# Reshaping a minibinder against an IclR-type helix-turn-helix protein

The target was an HTH iclR-type domain-containing protein from Paenirhodobacter enshiensis, possibly just one domain of it. Its site combined prolines and aromatic rings with exposed positive charges.

Target sequence: MTDDPFKHPPYLVRECLRTSHKPLRAREIAEKTGLPLSRVTPILHNLKQTGSATAIKAKDTFWVHDTPARKL

Starting minibinder, 81 residues: SSSSSSSSDDDDAGDKPSPSIRKAMAQNKAKDFKLLKKWYKAFKKSGNKKIKKKLLANIDAHVEVYGSPEAKALYAAVKAQ

Co-folded model of the target and the binder:
């Protein structure tokens, strides 16, 4: 009953990507946020679907946050 | 030039979400918004401006992830407080 009320999974994942200076694997995001991989992966696909993240395919899949510069 | 793709070196993880991932995306959207509403109710009762900033940041990320119009409305409601 003493959980942090602002540990919102979308926020944690987005902030992890946004503050990272390099692309991250989904596993790395899970480790950094403390979220299970099964929670992180759907959020990443949501971000890709909304255009706020990009998947980079190499040997592994890496994720980067796309900062929306234009809202108009 | 039919559907015979000859090479596929792709990692499956990043292409398209599987059916189980799509189900998780929908379930998590509802679960996460319910949590935001709970925090909004607590914010309305307290009126704490420090909580306001944190709540706005969390709703902003929620909208970015899910694109939900209900979360956008919640953001506006918090900001108007």
């Amino acid at each position: 009953m003493t959980d942090d009320p602002f540990k919102h999974p979308p926020y944690l994942v987005r902030e992890c990507l946004r503050t990272s200076h390099k692309p991250l694997r989904a596993r790395e995001i899970a480790e950094k946020t403390g979220l299970p991989l099964s929670r992180v992966t759907p959020i990443l696909h949501n971000l890709k679907q909304t255009g706020s993240a990009t998947a980079i395919k190499a040997k592994d899949t890496f994720w980067v946050h796309d900062t929306p510069a234009r809202k108009l | 030039s039919s559907s015979s793709s000859s090479s596929s070196d792709d990692d499956d993880a990043g292409d398209k979400p599987s059916p189980s991932i799509r189900k998780a995306m929908a379930q998590n959207k509802a679960k996460d918004f319910k949590l935001l509403k709970k925090w909004y109710k607590a914010f309305k009762k307290s009126g704490n401006k420090k909580i306001k900033k944190k709540l706005l940041a969390n709703i902003d990320a929620h909208v970015e992830v899910y694109g939900s119009p209900e979360a956008k409305a919640l953001y506006a409601a918090v900001k108007a407080q």

The binder's first helix lay against target H8, R39, P42 and H45, and its second against F6, P10, Y11, R14 and L47. All structures and outcomes were computed rather than measured, with each effect judged by comparing predicted interfaces. Every step made replacements in the parent sequence, the best binder up to that point.

## 1. S4L/S6A

Binder S4 and S6, in the N-terminal loop, had no lasting contact with the target. Replacing them was predicted to be harmless. The new side chains found no partner either, and the starting design remained the parent.

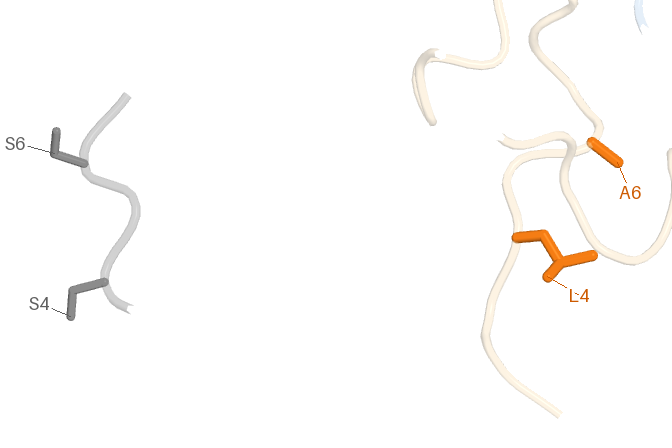
S4L/S6A, with the old binder overlaid on the new pose, old side chains gray and new ones orange; target residues, blue elsewhere, were too distant to draw. Dashes in these pictures mark polar contacts in a single prediction; only those that persist from model to model count as bonds in the text.

## 2. A13T/D32N/L55V

Binder loop residue A13 made a backbone hydrogen bond to target H45, while second-helix L55 had no steady partner. First-helix D32 rested on target H8 and P10 and formed a salt bridge with R39.

Predicted affinity decreased sharply, and the variant was dropped. It could not be placed reliably on the target. Neutralizing the charge facing R39 was a plausible cause, though not an isolated one.

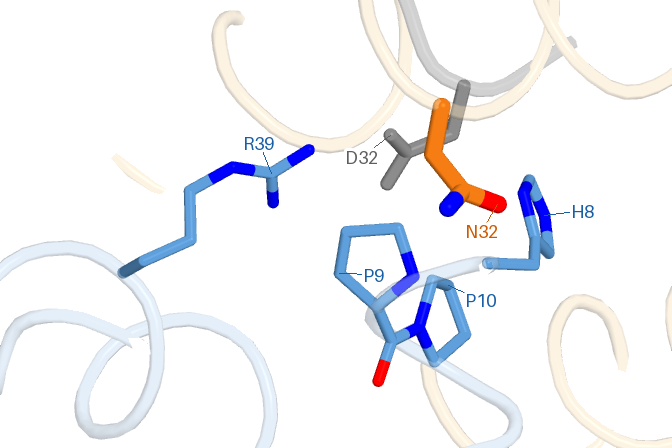
D32N, overlaid on the earlier pose, near target H8, P10 and R39.

## 3. G14A/I51L/H62F

Binder loop residue G14 grazed target H45, K48, A55 and K57. In the second helix, I51 brushed target F6 and H62 hydrogen-bonded to H8.

Predicted affinity held level, and the parent stayed. A14 gained a backbone hydrogen bond to K48 and L51 settled against F6, perhaps offsetting the hydrogen bond that F62 could not make.

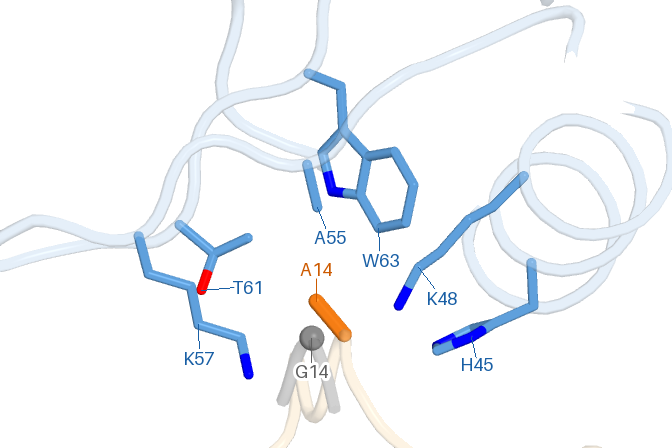
G14A beside target H45, K48, A55 and K57.

## 4. A13H/K54M

Binder A13 had its backbone bond to target H45, and second-helix K54 leaned on target F6. The variant tied in silico and was not kept. H13 only skimmed H45, while M54 still met F6, suggesting that the ring needed a flexible, greasy chain more than a charge.

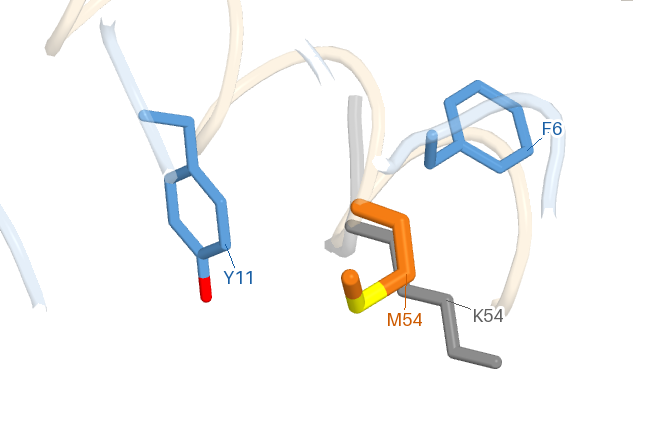
K54M beside target F6 and Y11.

## 5. D10R/N58L

Binder loop residue D10 had no regular partner, whereas second-helix N58 sat against target H8 and Y11. Neither a gain nor a loss was predicted, so the parent stood. R10 stayed free, and L58 touched target P5 and Y11, apparently an even exchange of H8 for P5.

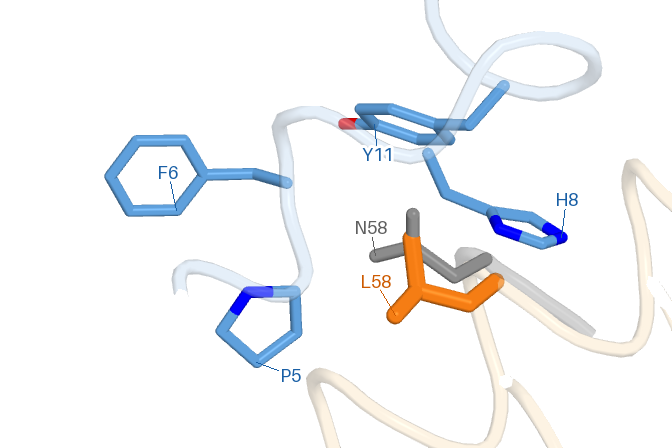
N58L among target P5, F6, H8 and Y11.

## 6. E64H/V65L

In the binder's second helix, E64 formed a salt bridge with target R14, a hydrogen bond to H65 and a backbone bond to T50. Binder V65 nestled among target P10, I43, N46 and L47.

A large predicted loss ruled the pair out. L65 kept valine's partners, but H64 merely grazed R14 and T50. Losing glutamate's polar network probably mattered, although the bulkier leucine may have contributed.

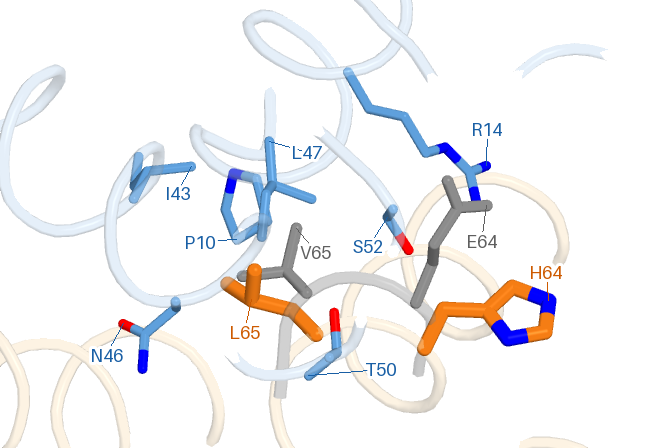
E64H/V65L with target P10, R14, I43, L47 and T50.

## 7. S4L/N58V

Binder S4 lay unengaged in the loop, and N58 contacted target H8 and Y11. This combination was predicted to strengthen binding and became the parent sequence.

L4 remained free, while V58 reached target P5 and F6 without giving up H8 or Y11. Since S4L had shown no benefit in step 1, valine was the likelier contributor. Its compact, branched shape may have fitted these rings better than leucine's.

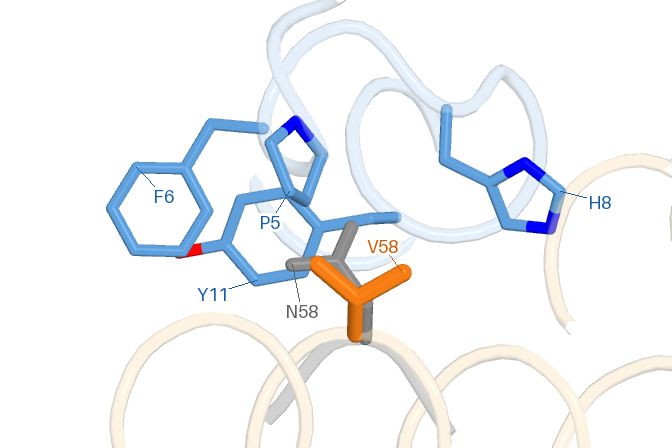
N58V among target P5, F6, H8 and Y11.

## 8. A57Q/A61Y

On the binder's second helix, A57 lightly touched target F6, Y11 and R14, and A61 sat snugly on Y11 and R14. The variant underperformed badly in silico and was discarded.

Q57 met Y11, and Y61 added hydrogen bonds to target E15 and R18. However, binder D60 lost its salt bridge to R14, and E64 left target L47. The added bulk may have disturbed the helix's seating despite the new bonds.

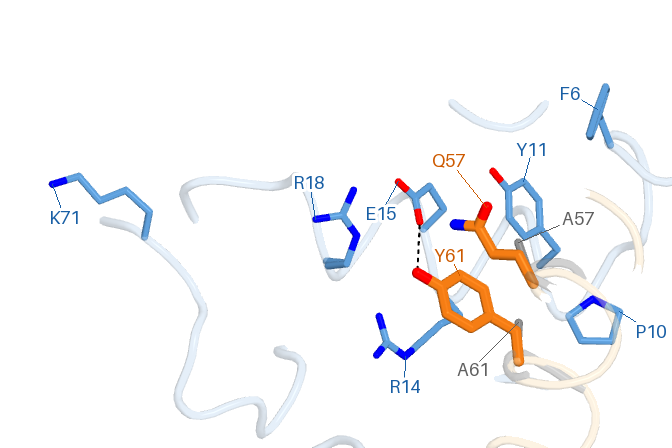
A57Q/A61Y with target Y11, R14, E15 and R18.

## 9. L35A/D60E/Y66H

The binder's first-helix L35 rested on target H8. In the second helix, D60 paired with target R14, and Y66 lay against P10 and N46.

The replacements were predicted to be harmless but were not adopted. A35 and H66 made only glancing contacts, and E60 traded R14 for target L72. New hydrogen bonds from binder G14 and W39 may have compensated.

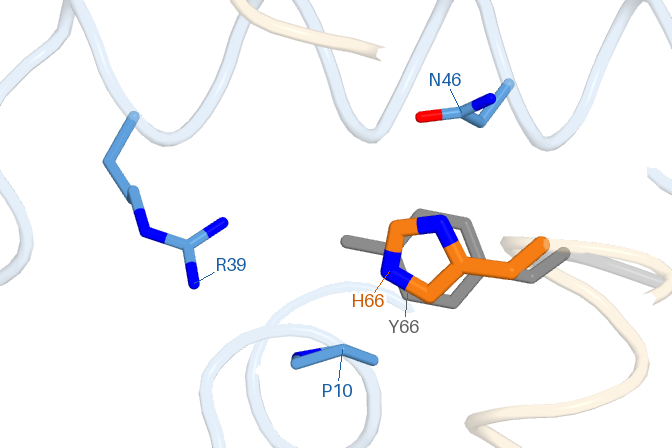
Y66H near target P10, R39 and N46.

## 10. D32A/D60Y/A61L

Binder D32 and D60 formed salt bridges with target R39 and R14, respectively, and A61 adjoined Y11 and R14. The set was predicted to be very harmful and was rejected. No trustworthy bound arrangement emerged, so lost charge pairing and crowding at position 61 both remained possible explanations.

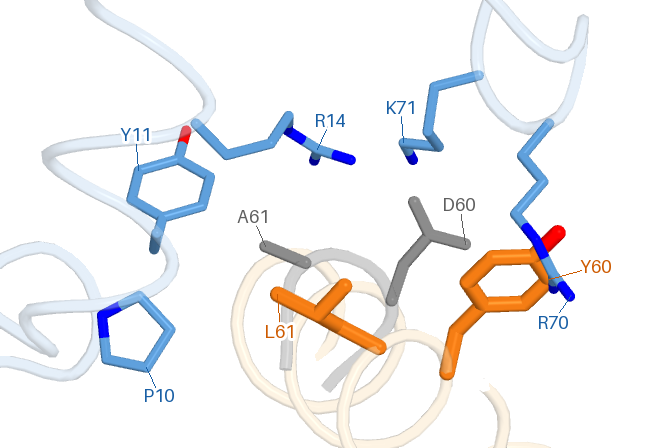
D60Y/A61L, overlaid on the earlier pose, near target P10, Y11 and R14.

## 11. N28S/D60G/Y66F

The binder's first-helix N28 touched target R39, D60 paired with R14, and Y66 covered P10 and N46. Predicted affinity decreased, leaving the parent in place.

S28 hydrogen-bonded to R39 and F66 retained tyrosine's partners, but G60 lost the salt bridge, and binder I21, E64 and V65 shed some packing. Glycine might have loosened the helix, though its effect was not tested separately.

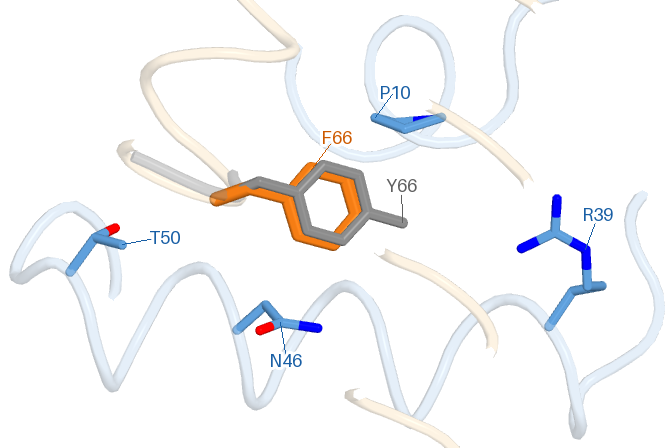
Y66F near target P10, R39, N46 and T50.

## 12. D12K/V58Y/D60E

Binder loop residue D12 had no stable contact, V58 met target P5, F6, H8 and Y11, and D60 bridged to R14. Predicted binding scarcely changed, and the parent was retained.

K12 stayed free and E60 only brushed R14. Y58 kept H8 and Y11 and hydrogen-bonded to target D4, suggesting room for a larger residue there.

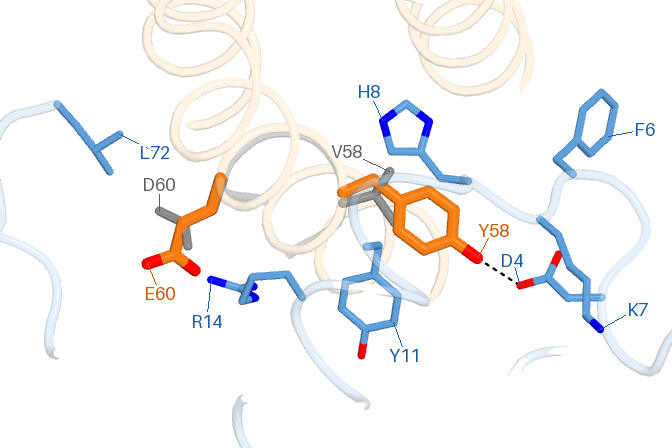
V58Y/D60E with target D4, H8, Y11, R14 and L72.

## 13. A13G/D60K/A61R

Binder A13 had no persistent contact in this parent, while D60 and A61 both met target R14, with A61 also against Y11. The changes were predicted to weaken binding greatly and were abandoned. The binder's placement became uncertain. Positive charges beside R14 could have repelled it, and arginine's size may also have interfered.

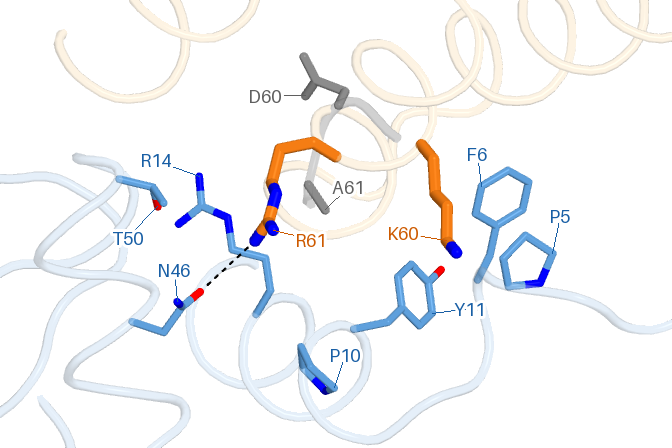
D60K/A61R with target P10, Y11 and R14.

## 14. D12G/D32S/L36F

Binder D12 was unengaged, D32 contacted target H8, P10 and R39, and first-helix L36 leaned on H8. The result was a steep predicted loss, and nothing was carried forward.

G12 skimmed the target, F36 still met H8, and S32 hydrogen-bonded to H8 but lacked the R39 salt bridge. Binder H62 also lost its bond to H8. Suspicion again fell on removing D32, without excluding phenylalanine's bulk.

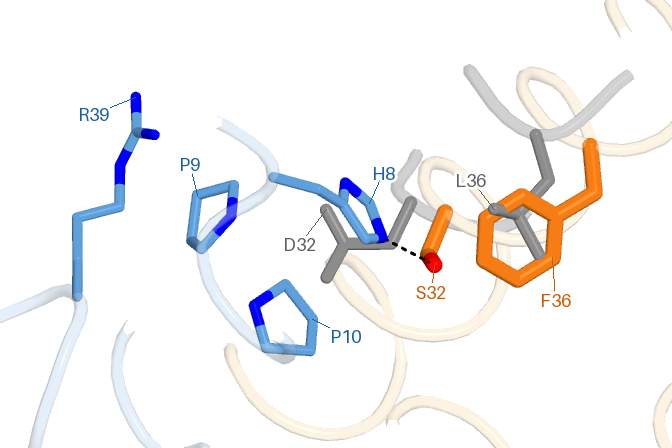
D32S/L36F near target H8, P9, P10 and R39.

## 15. D12E/A57L/D60L

Binder D12 lacked a partner, A57 grazed target F6, Y11 and R14, and D60 paired with R14. The variant matched the parent in silico and did not displace it.

E12 remained free, L57 rested on F6, and L60 gave up the salt bridge. Either that bridge mattered little or the new packing balanced its loss.

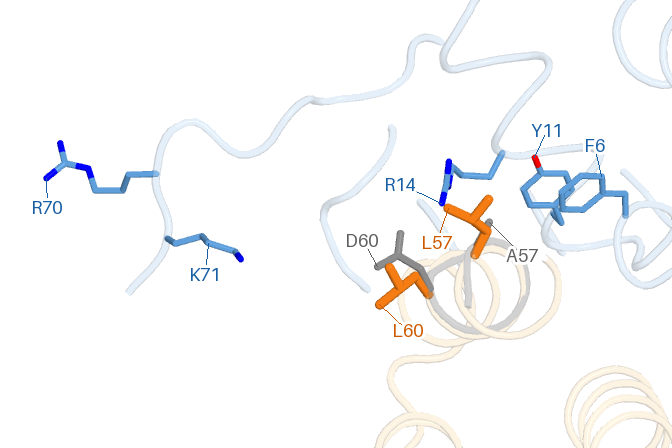
A57L/D60L near target F6, Y11 and R14.

## 16. S2L/S7N/A57I

Binder loop residues S2 and S7 made no lasting contacts, and A57 only just reached target F6, Y11 and R14. This variant outperformed the parent sequence in silico, and all three replacements were kept.

L2 and N7 stayed unengaged, while I57 lay against both F6 and Y11. A branched hydrophobic side chain spanning those rings offered a reasonable explanation, although A57I was never tested alone.

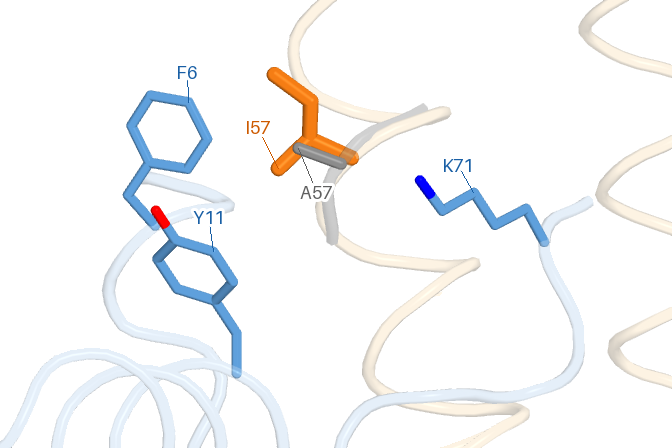
A57I beside target F6, Y11 and K71.

## What the predictions favored

The best design overall came from step 16 and carried S2L/S4L/S7N/A57I/N58V. It outperformed the starting design in silico, with a confidently predicted interface.

Final sequence: SLSLSSNSDDDDAGDKPSPSIRKAMAQNKAKDFKLLKKWYKAFKKSGNKKIKKKLLIVIDAHVEVYGSPEAKALYAAVKAQ

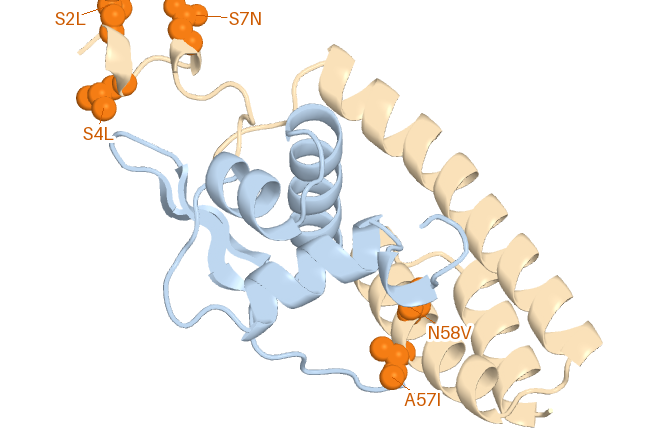
The final complex, with the target pale blue, the binder pale orange and side chains that differ from the start as orange spheres.

The predictions favored branched hydrophobic residues at binder positions 57 and 58, facing target P5, F6, H8 and Y11. Isoleucine and valine, respectively, accompanied the gains, whereas variants with leucine at either position only broke even. Further nonpolar packing came from binder V65 against target P10, I43 and L47, and from binder I21 and M25, never varied, against target P42 and H45.

They also favored keeping acidic residues at binder positions 32 and 64, opposite target R39 and R14, and a small alanine at 61. Every variant altering one of these suffered a large predicted loss, though always alongside other replacements. Binder D60 was more forgiving, as were several N-terminal loop positions. On this evidence, the changes to avoid were neutralizing binder D32 or E64, enlarging A61 and, more tentatively, placing glycine or a positive charge opposite target R14.